# Reading side-chain replacements in a minibinder against a HEPN domain-containing protein

A phenylalanine projects from a helix of the target, a HEPN domain-containing protein, placing an aromatic ring among the helices and loops of the binding site. Facing it is a 93-residue minibinder. Every structure here is a prediction, and every effect on binding is computed from those models rather than measured.

Target sequence: MKEPKNSLYPEDWKKKARRDWERVKRNLRDQDAEAAGYFLQQALEKYLKAYLLQHGWRLKKIHTLHTLLEDAIGYDKVLESFYDLCERVSGYYFTERYPSLIEEELTTEDIEKDLIEAEDLIEVLHGEDK

Starting binder sequence: GEEEQREIIEQANDATADLKEMAEEYKNAAVRAAMLERLDEIQALVDRLMAGDFSGDVRAGLEETEEKVESLDLPKSMKKFFLHILKIAKQLV

Predicted complex (target, then binder):
Amino acid sequence: MKEPKNSLYPEDWKKKARRDWERVKRNLRDQDAEAAGYFLQQALEKYLKAYLLQHGWRLKKIHTLHTLLEDAIGYDKVLESFYDLCERVSGYYFTERYPSLIEEELTTEDIEKDLIEAEDLIEVLHGEDK
Amino acid sequence: GEEEQREIIEQANDATADLKEMAEEYKNAAVRAAMLERLDEIQALVDRLMAGDFSGDVRAGLEETEEKVESLDLPKSMKKFFLHILKIAKQLV
């Protein structure tokens, strides 16, 4: 699997984030919670990187959402409330990649609940420019 | 069977390496160090499994590491993954 492009332009990251966001919805319709969770992680990572780059953050090879969020909190403390969401969703990349290590299955209900919180996060990060 | 056992051990090894990269991203130095120490212990036990060592010493090491992980206030997702690797590894021994 190829790594994402290392663009310095926030809009490039948002464009890819929107594509991944649509994949979350498609995989939920297909009842594939693990794929939906994977793309949710991917979408939020890109939305967070877009936000950070808009604020002058130097692009870093960071994939954990809560670590990206910690940098974002430096620009807007309201974002603190999303730490648990980000920490939880960071794990979905791992779940999809290492299925032998999962005891309990991720459900579409789990992802749907996370999606509601994720929409709030994206709204705080980008508002109408999402 | 033996093929599935080998695949599980290889996944545990790859996952441990990925978790070390994730742990390095944590900014809190004490939390990062605690996770990396546990991951070094997990890696050493997985290395022994990869080498074909399924002895009681390996099982005892897995149990000891599991107790350490359970007692620490680690990030919830990382703690969950550490425990999952240890649980799967214990089933092989």
């Amino acid at each position: 699997m190829k790594e994402p492009k290392n663009s310095l332009y926030p809009e490039d990251w948002k464009k890819k984030a929107r594509r991944d966001w649509e994949r979350v919805k498609r995989n939920l319709r297909d009842q594939d919670a693990e794929a939906a969770g994977y793309f949710l992680q991917q979408a939020l990572e890109k939305y967070l990187k877009a936000y950070l780059l808009q604020h002058g953050w130097r692009l870093k090879k960071i994939h954990t959402l809560h670590t990206l969020l910690e940098d974002a909190i430096g620009y807007d403390k309201v974002l603190e409330s999303f730490y648990d969401l980000c920490e939880r969703v960071s794990g979905y990349y791992f779940t999809e990649r290492y299925p032998s290590l999962i005891e309990e299955e991720l459900t579409t209900e789990d992802i749907e609940k996370d999606l509601i919180e994720a929409e709030d996060l994206i709204e705080v990060l980008h508002g109408e420019d999402k | 069977g033996e093929e599935e056992q080998r695949e599980i051990i290889e996944q545990a090894n790859d996952a441990t390496a990925d978790l070390k990269e994730m742990a390095e991203e944590y900014k809190n130095a004490a939390v990062r160090a605690a996770m990396l120490e546990r991951l070094d212990e997990i890696q050493a036990l997985v290395d022994r499994l990869m080498a074909g060592d399924f002895s009681g010493d390996v099982r005892a090491g897995l149990e000891e590491t599991e107790e350490k992980v359970e007692s620490l206030d680690l990030p919830k997702s990382m703690k969950k993954f550490f425990l999952h690797i240890l649980k799967i590894a214990k089933q092989l021994v």

Each variant is built on, and compared with, the reference: the best design so far, initially the starting binder. Replacements come in pairs, so their separate effects can only be inferred. Residues belong to the binder unless labelled as the target's.

## 1. p.Asp14Gly and p.Ile85Leu

Applied to this binder, p.Asp14Gly with p.Ile85Leu is predicted to be about neutral for binding, so the reference stays. In helix 1, Gly14 loses the aspartate's packing against target Tyr98 but keeps the backbone hydrogen bond, which needs no side chain. In helix 4, Leu85 rests against target Leu101, which isoleucine only grazed. The loss and gain may offset each other.

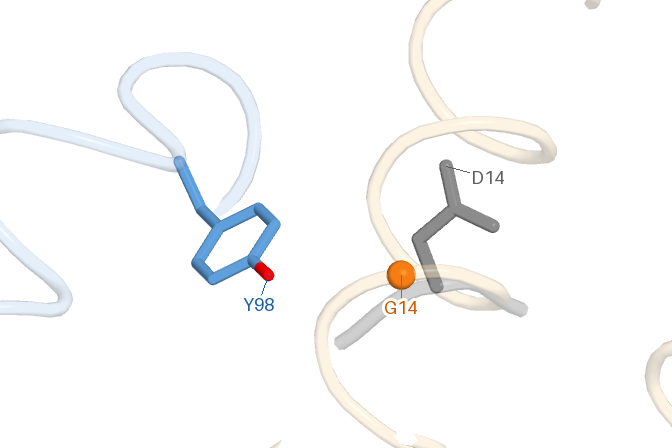
The p.Asp14Gly replacement beside target Tyr98, with the old side chain in gray, the new residue in orange and the target in blue. Each close-up shows one of several predicted models, with close polar atoms joined by dashes; the text follows the consensus of the predictions, so the two can differ.

## 2. p.Lys27His and p.His84Phe

Combining p.Lys27His and p.His84Phe likely disfavors complex formation, and both are dropped. Loop residue Lys27 forms a salt bridge with target Asp71, which a shorter, mostly uncharged histidine would struggle to keep. His84 in helix 4 only brushes target Leu101, Ile102 and Glu103. The variant cannot be placed reliably on the target, so its new contacts are unknown.

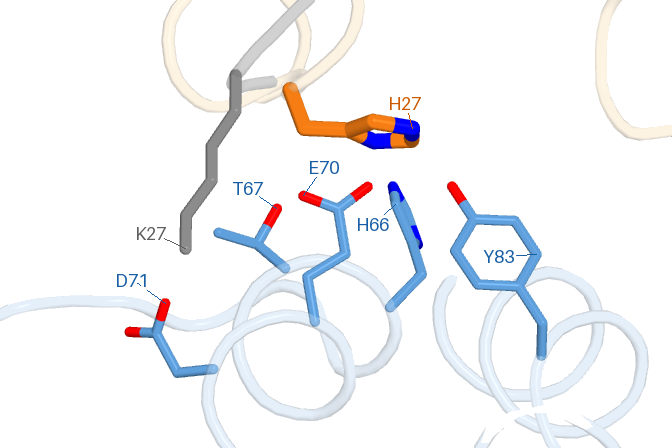
The p.Lys27His replacement near target His66, Thr67, Glu70 and Asp71.

## 3. p.Glu25Leu and p.Ser77Asn

With p.Glu25Leu and p.Ser77Asn, the binder is expected to bind less readily, and the reference stands. Glu25 in helix 1 lies against target Ile62 and Thr64, hydrogen bonding to the target's His63 and Thr64 backbone and Thr64 side chain. Leucine's side chain cannot make such bonds. Asparagine may also disturb the hydrogen bonding of Ser77, in helix 4, to target Glu87, but no dependable model emerges to check either idea.

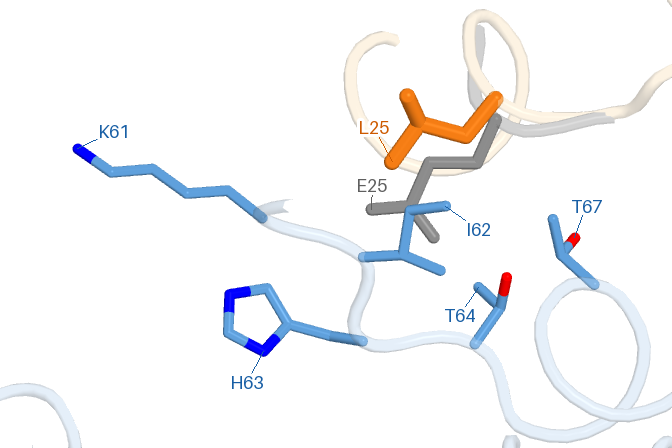
The p.Glu25Leu replacement, overlaid on the reference pose, near target Ile62, His63 and Thr64.

## 4. p.Met22Leu and p.Pro75Val

Compared with the reference, the binder carrying p.Met22Leu and p.Pro75Val shows a predicted loss of affinity and is set aside. Met22 in helix 1 leans on target Thr64, while Pro75 scarcely reaches target Glu87. The new arrangement is uncertain: leucine may lack methionine's reach, or losing proline may loosen the loop before helix 4.

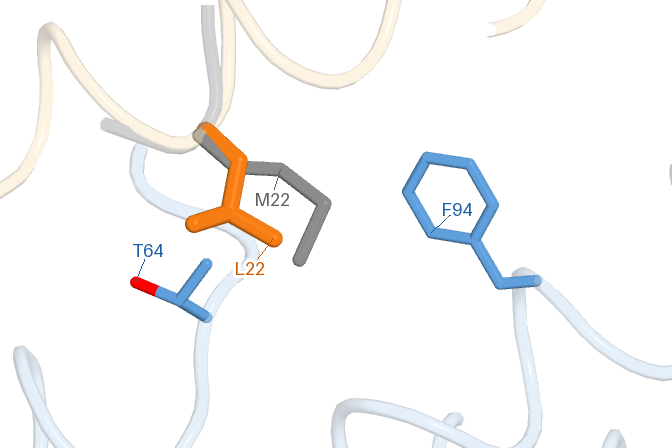
The p.Met22Leu replacement with target Thr64 and Phe94.

## 5. p.Ala15Trp and p.Ile88Gln

The pair p.Ala15Trp and p.Ile88Gln is predicted to be detrimental to binding and is not kept. Ala15 in helix 1 sits against target Phe94 and Tyr98, and Ile88 in helix 4 against target Leu101. Tryptophan's rigid rings may not fit, and glutamine offers less nonpolar surface, though the modelled complex is too uncertain to confirm either.

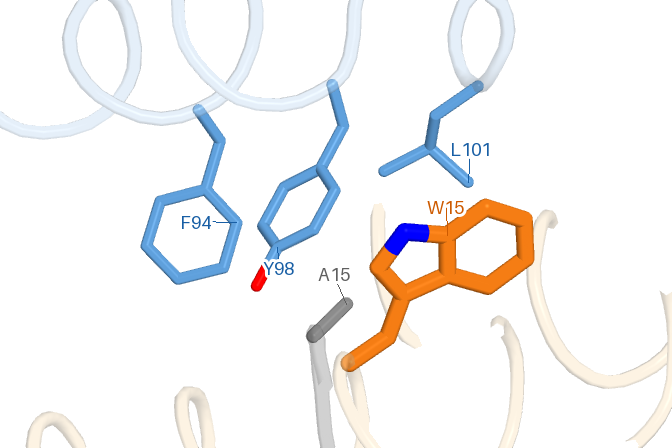
The p.Ala15Trp replacement with target Phe94, Tyr98 and Leu101.

## 6. p.Phe81Leu and p.Lys87Phe

Together, p.Phe81Leu and p.Lys87Phe likely leave complex formation about unaffected, and the reference remains. Both lie in helix 4. Leu81 keeps contact with target Phe94 but loses target Gly91. Phe87 still lies against target Glu103, without lysine's salt bridge. Gln11 gains packing against target Tyr98 and Ser100, which may compensate.

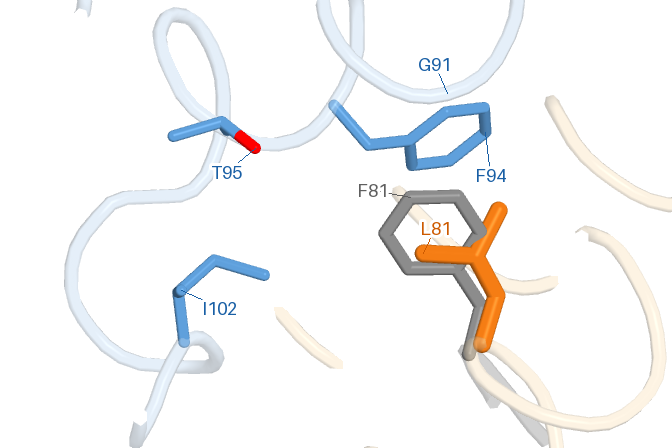
The p.Phe81Leu replacement with target Gly91, Phe94, Thr95 and Ile102.

## 7. p.Leu19Gln and p.Met78Phe

Given p.Leu19Gln and p.Met78Phe, the binder is predicted to bind less readily, so neither is retained. Leu19 in helix 1 meets target Phe94, a nonpolar contact that a polar amide probably serves less well. Met78 in helix 4 hardly meets target Glu87, but a ring there could disturb the binder's own packing. The variant's contacts remain unresolved.

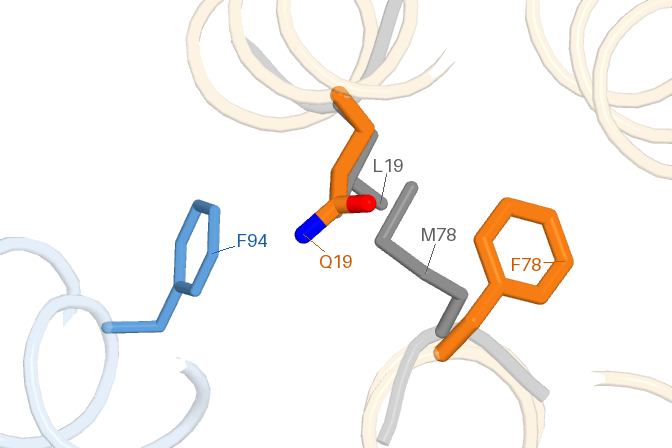
The p.Leu19Gln and p.Met78Phe replacements with target Phe94.

## 8. p.Ala15Leu and p.Glu25Met

Relative to the reference, p.Ala15Leu with p.Glu25Met brings a computed loss of affinity and is discarded. No trustworthy placement results, but methionine cannot reproduce glutamate's hydrogen bonds to target His63 and Thr64. That could explain the loss, so this variant says little about leucine beside target Phe94 and Tyr98.

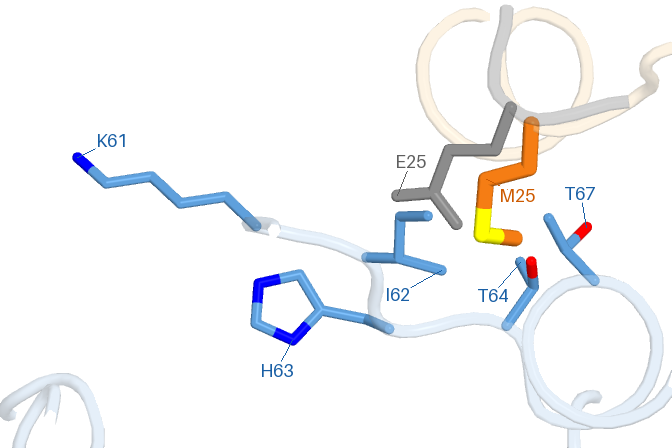
The p.Glu25Met replacement, overlaid on the reference pose, near target Ile62, His63 and Thr64.

## 9. p.Glu25Asn and p.Lys76Leu

Applying p.Glu25Asn and p.Lys76Leu is predicted to harm binding, and the reference is unchanged. Asparagine is polar but shorter than glutamate and uncharged, so it may miss the backbone of target His63 and Thr64. Lys76 in helix 4 bonds to target Glu87 through its backbone, which leucine could also do, although a nearby positive charge disappears. The new geometry is uncertain.

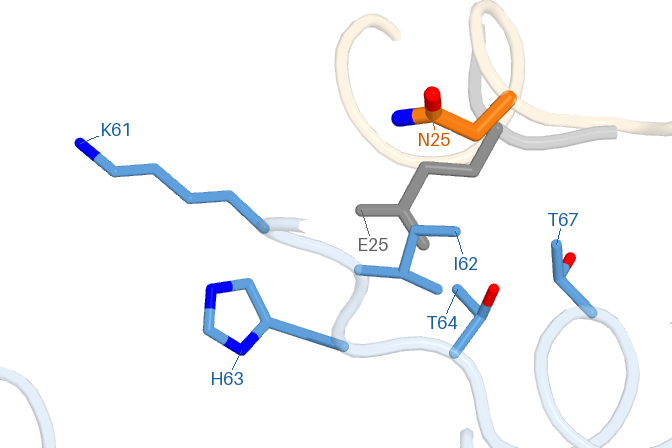
The p.Glu25Asn replacement, overlaid on the reference pose, near target His63, Thr64 and Thr67.

## 10. p.Asp18Tyr and p.Lys87Tyr

Introducing p.Asp18Tyr and p.Lys87Tyr likely disfavors complex formation, and neither goes forward. Asp18 in helix 1 forms a salt bridge with target Arg97, and both touches and hydrogen bonds to target Tyr98. Lys87 pairs with target Glu103. Since variant 6 tolerates a ring at position 87, bulk at 18 is the likelier problem, though no reliable structure shows it.

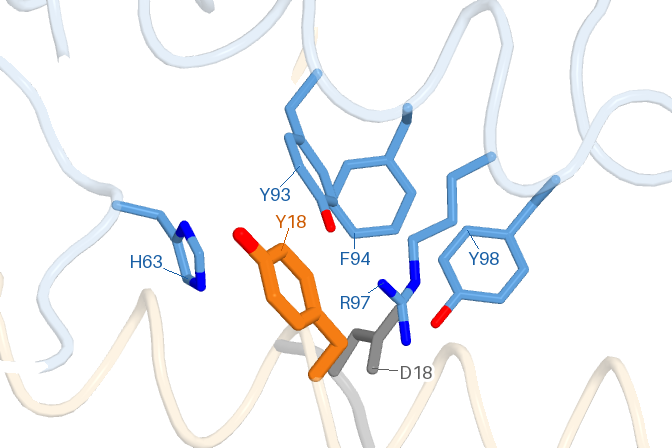
The p.Asp18Tyr replacement with target Tyr93, Phe94, Arg97 and Tyr98.

## 11. p.Asp14Glu and p.Leu19Asp

Carrying p.Asp14Glu and p.Leu19Asp, the binder is expected to bind far less readily and is rejected. The first replacement merely lengthens an acid beside target Tyr98. The second puts a charge where leucine covers target Phe94. Burying an unpaired carboxylate is costly, a plausible cause even without a credible model of the complex.

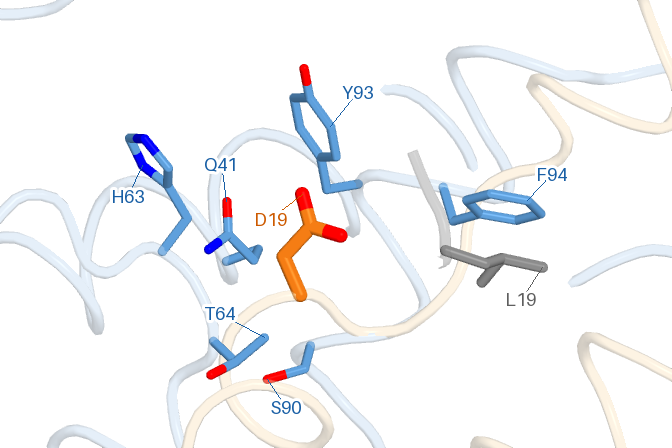
The p.Leu19Asp replacement, overlaid on the reference pose, near target Ser90, Tyr93 and Phe94.

## 12. p.Gln11Met and p.Glu25Ile

Against the reference, the binder with p.Gln11Met and p.Glu25Ile loses predicted affinity and is not adopted. Gln11 in helix 1 hydrogen bonds to the backbone and side chain of target Ser100, much as Glu25 does with target Thor64. The new contacts cannot be assigned, but nonpolar side chains presumably forfeit these bonds.

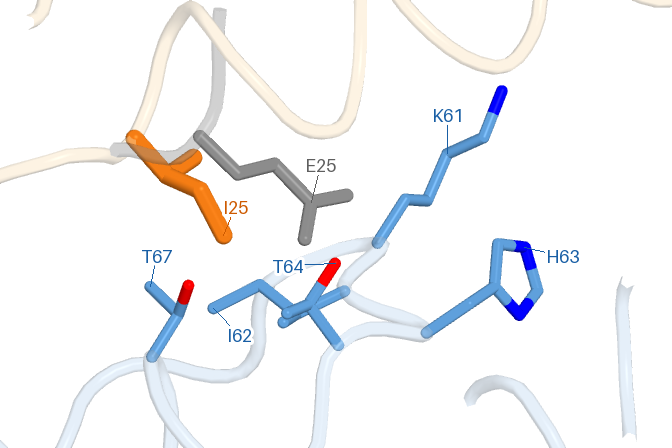
The p.Glu25Ile replacement with target Ile62, His63, Thr64 and Thr67.

## 13. p.Asp18Pro and p.Phe81Leu

In this binder, p.Asp18Pro with p.Phe81Leu is predicted to be roughly neutral, so the reference holds. Pro18 packs against target Phe94 and Tyr98, giving up the polar links to target Arg97 and Tyr98. Leu81 now only skims the target. Gln11 loses its bond to the target's Ser100 side chain but settles against target Tyr98, Ser100 and Leu101, while Asp14 and Ala15 lose some packing. Proline often strains a helix, yet here the redistributed contacts appear to balance.

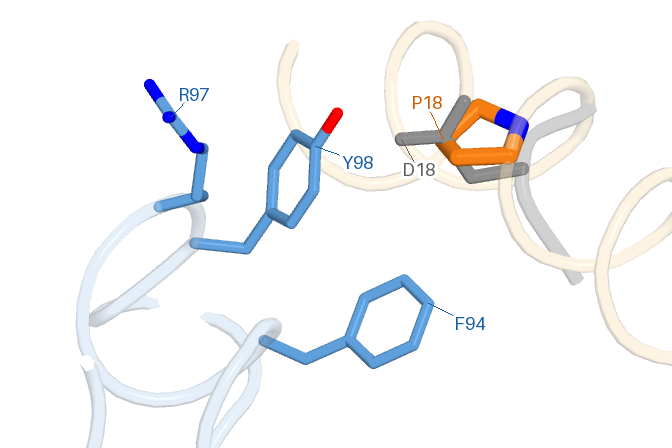
The p.Asp18Pro replacement with target Phe94, Arg97 and Tyr98.

## 14. p.Met22Arg and p.Lys87Gln

Combining p.Met22Arg and p.Lys87Gln likely favors complex formation, and this variant becomes the reference. Where methionine met target Thr64, Arg22 lies against target His63, Tyr93 and Phe94. Arginine's long chain and flat guanidinium group suit aromatic neighbors. That may outweigh the losses: Gln87 has no lasting target contact, so the salt bridge to target Glu103 is gone, and Ala15 parts from target Phe94.

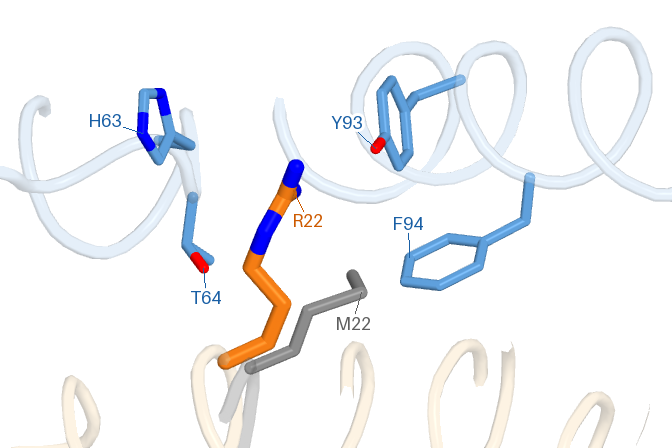
The p.Met22Arg replacement with target His63, Thr64, Tyr93 and Phe94.

## 15. p.Ser77Asp and p.Ile85Tyr

With p.Ser77Asp and p.Ile85Tyr, the binder is predicted to bind less readily, and variant 14 remains the reference. Asp77 loses serine's backbone hydrogen bond to target Glu87 and sets a negative charge beside that acid, probably repelling it. Tyr85 only grazes target Leu101, against which Ile85 packs in this reference, and Phe81 loses target Gly91. New contacts from His84 to target Glu104, and from Ile88 to target Ile102 and Glu103, apparently do not compensate.

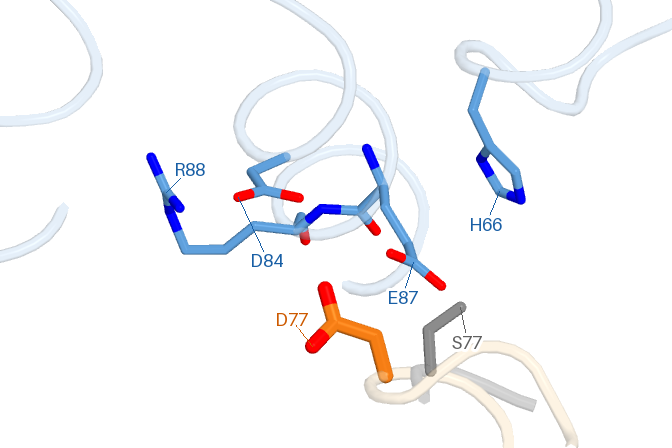
The p.Ser77Asp replacement with target His66, Asp84, Glu87 and Arg88.

## 16. p.Ala15Met and p.Ile88Lys

Compared with the reference, the binder carrying p.Ala15Met and p.Ile88Lys shows a large gain in predicted affinity and takes its place. Alanine touched only target Tyr98, whereas Met15 also reaches target Phe94, Leu101 and Ile102. A flexible chain may fit this nonpolar patch better than tryptophan does. Lys88 keeps the packing against target Leu101 and adds a salt bridge to target Glu103, while Ala12 also meets target Leu101. Either replacement, or both, could drive the gain.

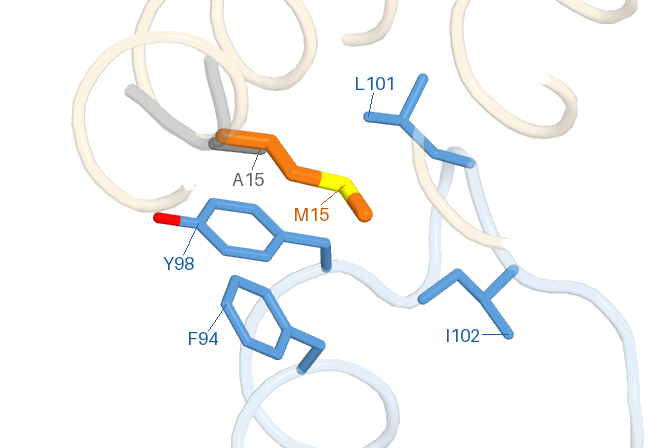
The p.Ala15Met replacement with target Phe94, Tyr98, Leu101 and Ile102.

## 17. p.Asp14Lys and p.Phe81Gln

Applied together, p.Asp14Lys and p.Phe81Gln are predicted to benefit binding, and both are kept. Lys14 still rests against target Tyr98 but loses the backbone hydrogen bond. Gln81 retains contact with target Phe94 while giving up target Gly91 and Ile102. These contacts do not explain the improvement.

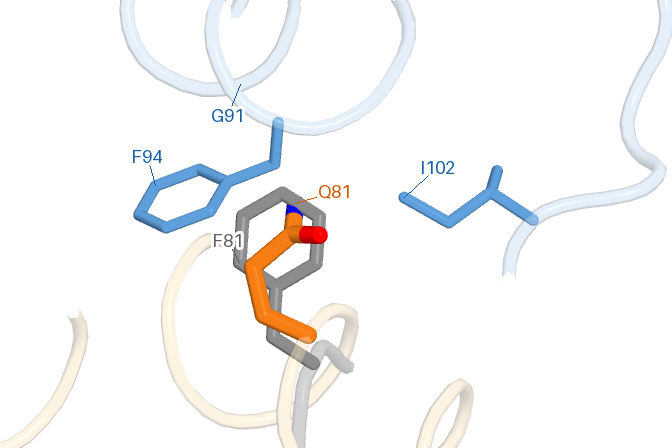
The p.Phe81Gln replacement with target Gly91, Phe94 and Ile102.

## What this target wants from a binder

Variant 17 is the best design overall, with predicted binding far better than the start's. It carries p.Asp14Lys, p.Ala15Met, p.Met22Arg, p.Phe81Gln, p.Lys87Gln and p.Ile88Lys.

Final binder sequence: GEEEQREIIEQANKMTADLKERAEEYKNAAVRAAMLERLDEIQALVDRLMAGDFSGDVRAGLEETEEKVESLDLPKSMKKQFLHILQKAKQLV

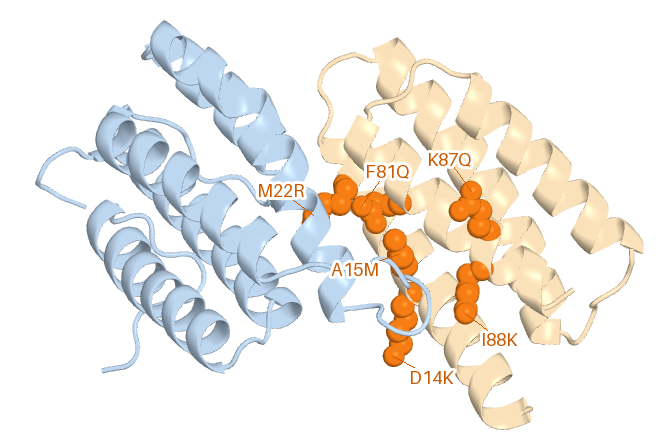
The final complex, with the target in pale blue, the binder in pale orange and side chains that differ from the start as orange spheres.

The predictions favor covering the target's Phe94, Tyr98, Leu101 and Ile102 from helix 1, with flexible methionine at position 15 and nonpolar leucine at 19. Beside them, arginine at 22 lies against target His63, Tyr93 and Phe94. From helix 4, lysine at 88 combines packing with a charge that complements target Glu103.

Around this patch, the models favor keeping polar partners: Gln11 for target Ser100, Asp18 for target Tyr93 and Tyr98, Tyr26 for target His66, Lys27 for target Asp71 and Ser77 for target Glu87. Glutamate at 25, bonded to target His63 and Thr64, has the most consistent support, since every variant replacing it ranks lower. Positions 14, 81 and 87 appear more tolerant.

The predictions argue against polar or charged residues at 19, an acid at 77, and bulky rings at 15 or 18, although each of these lessons is inferred from paired replacements.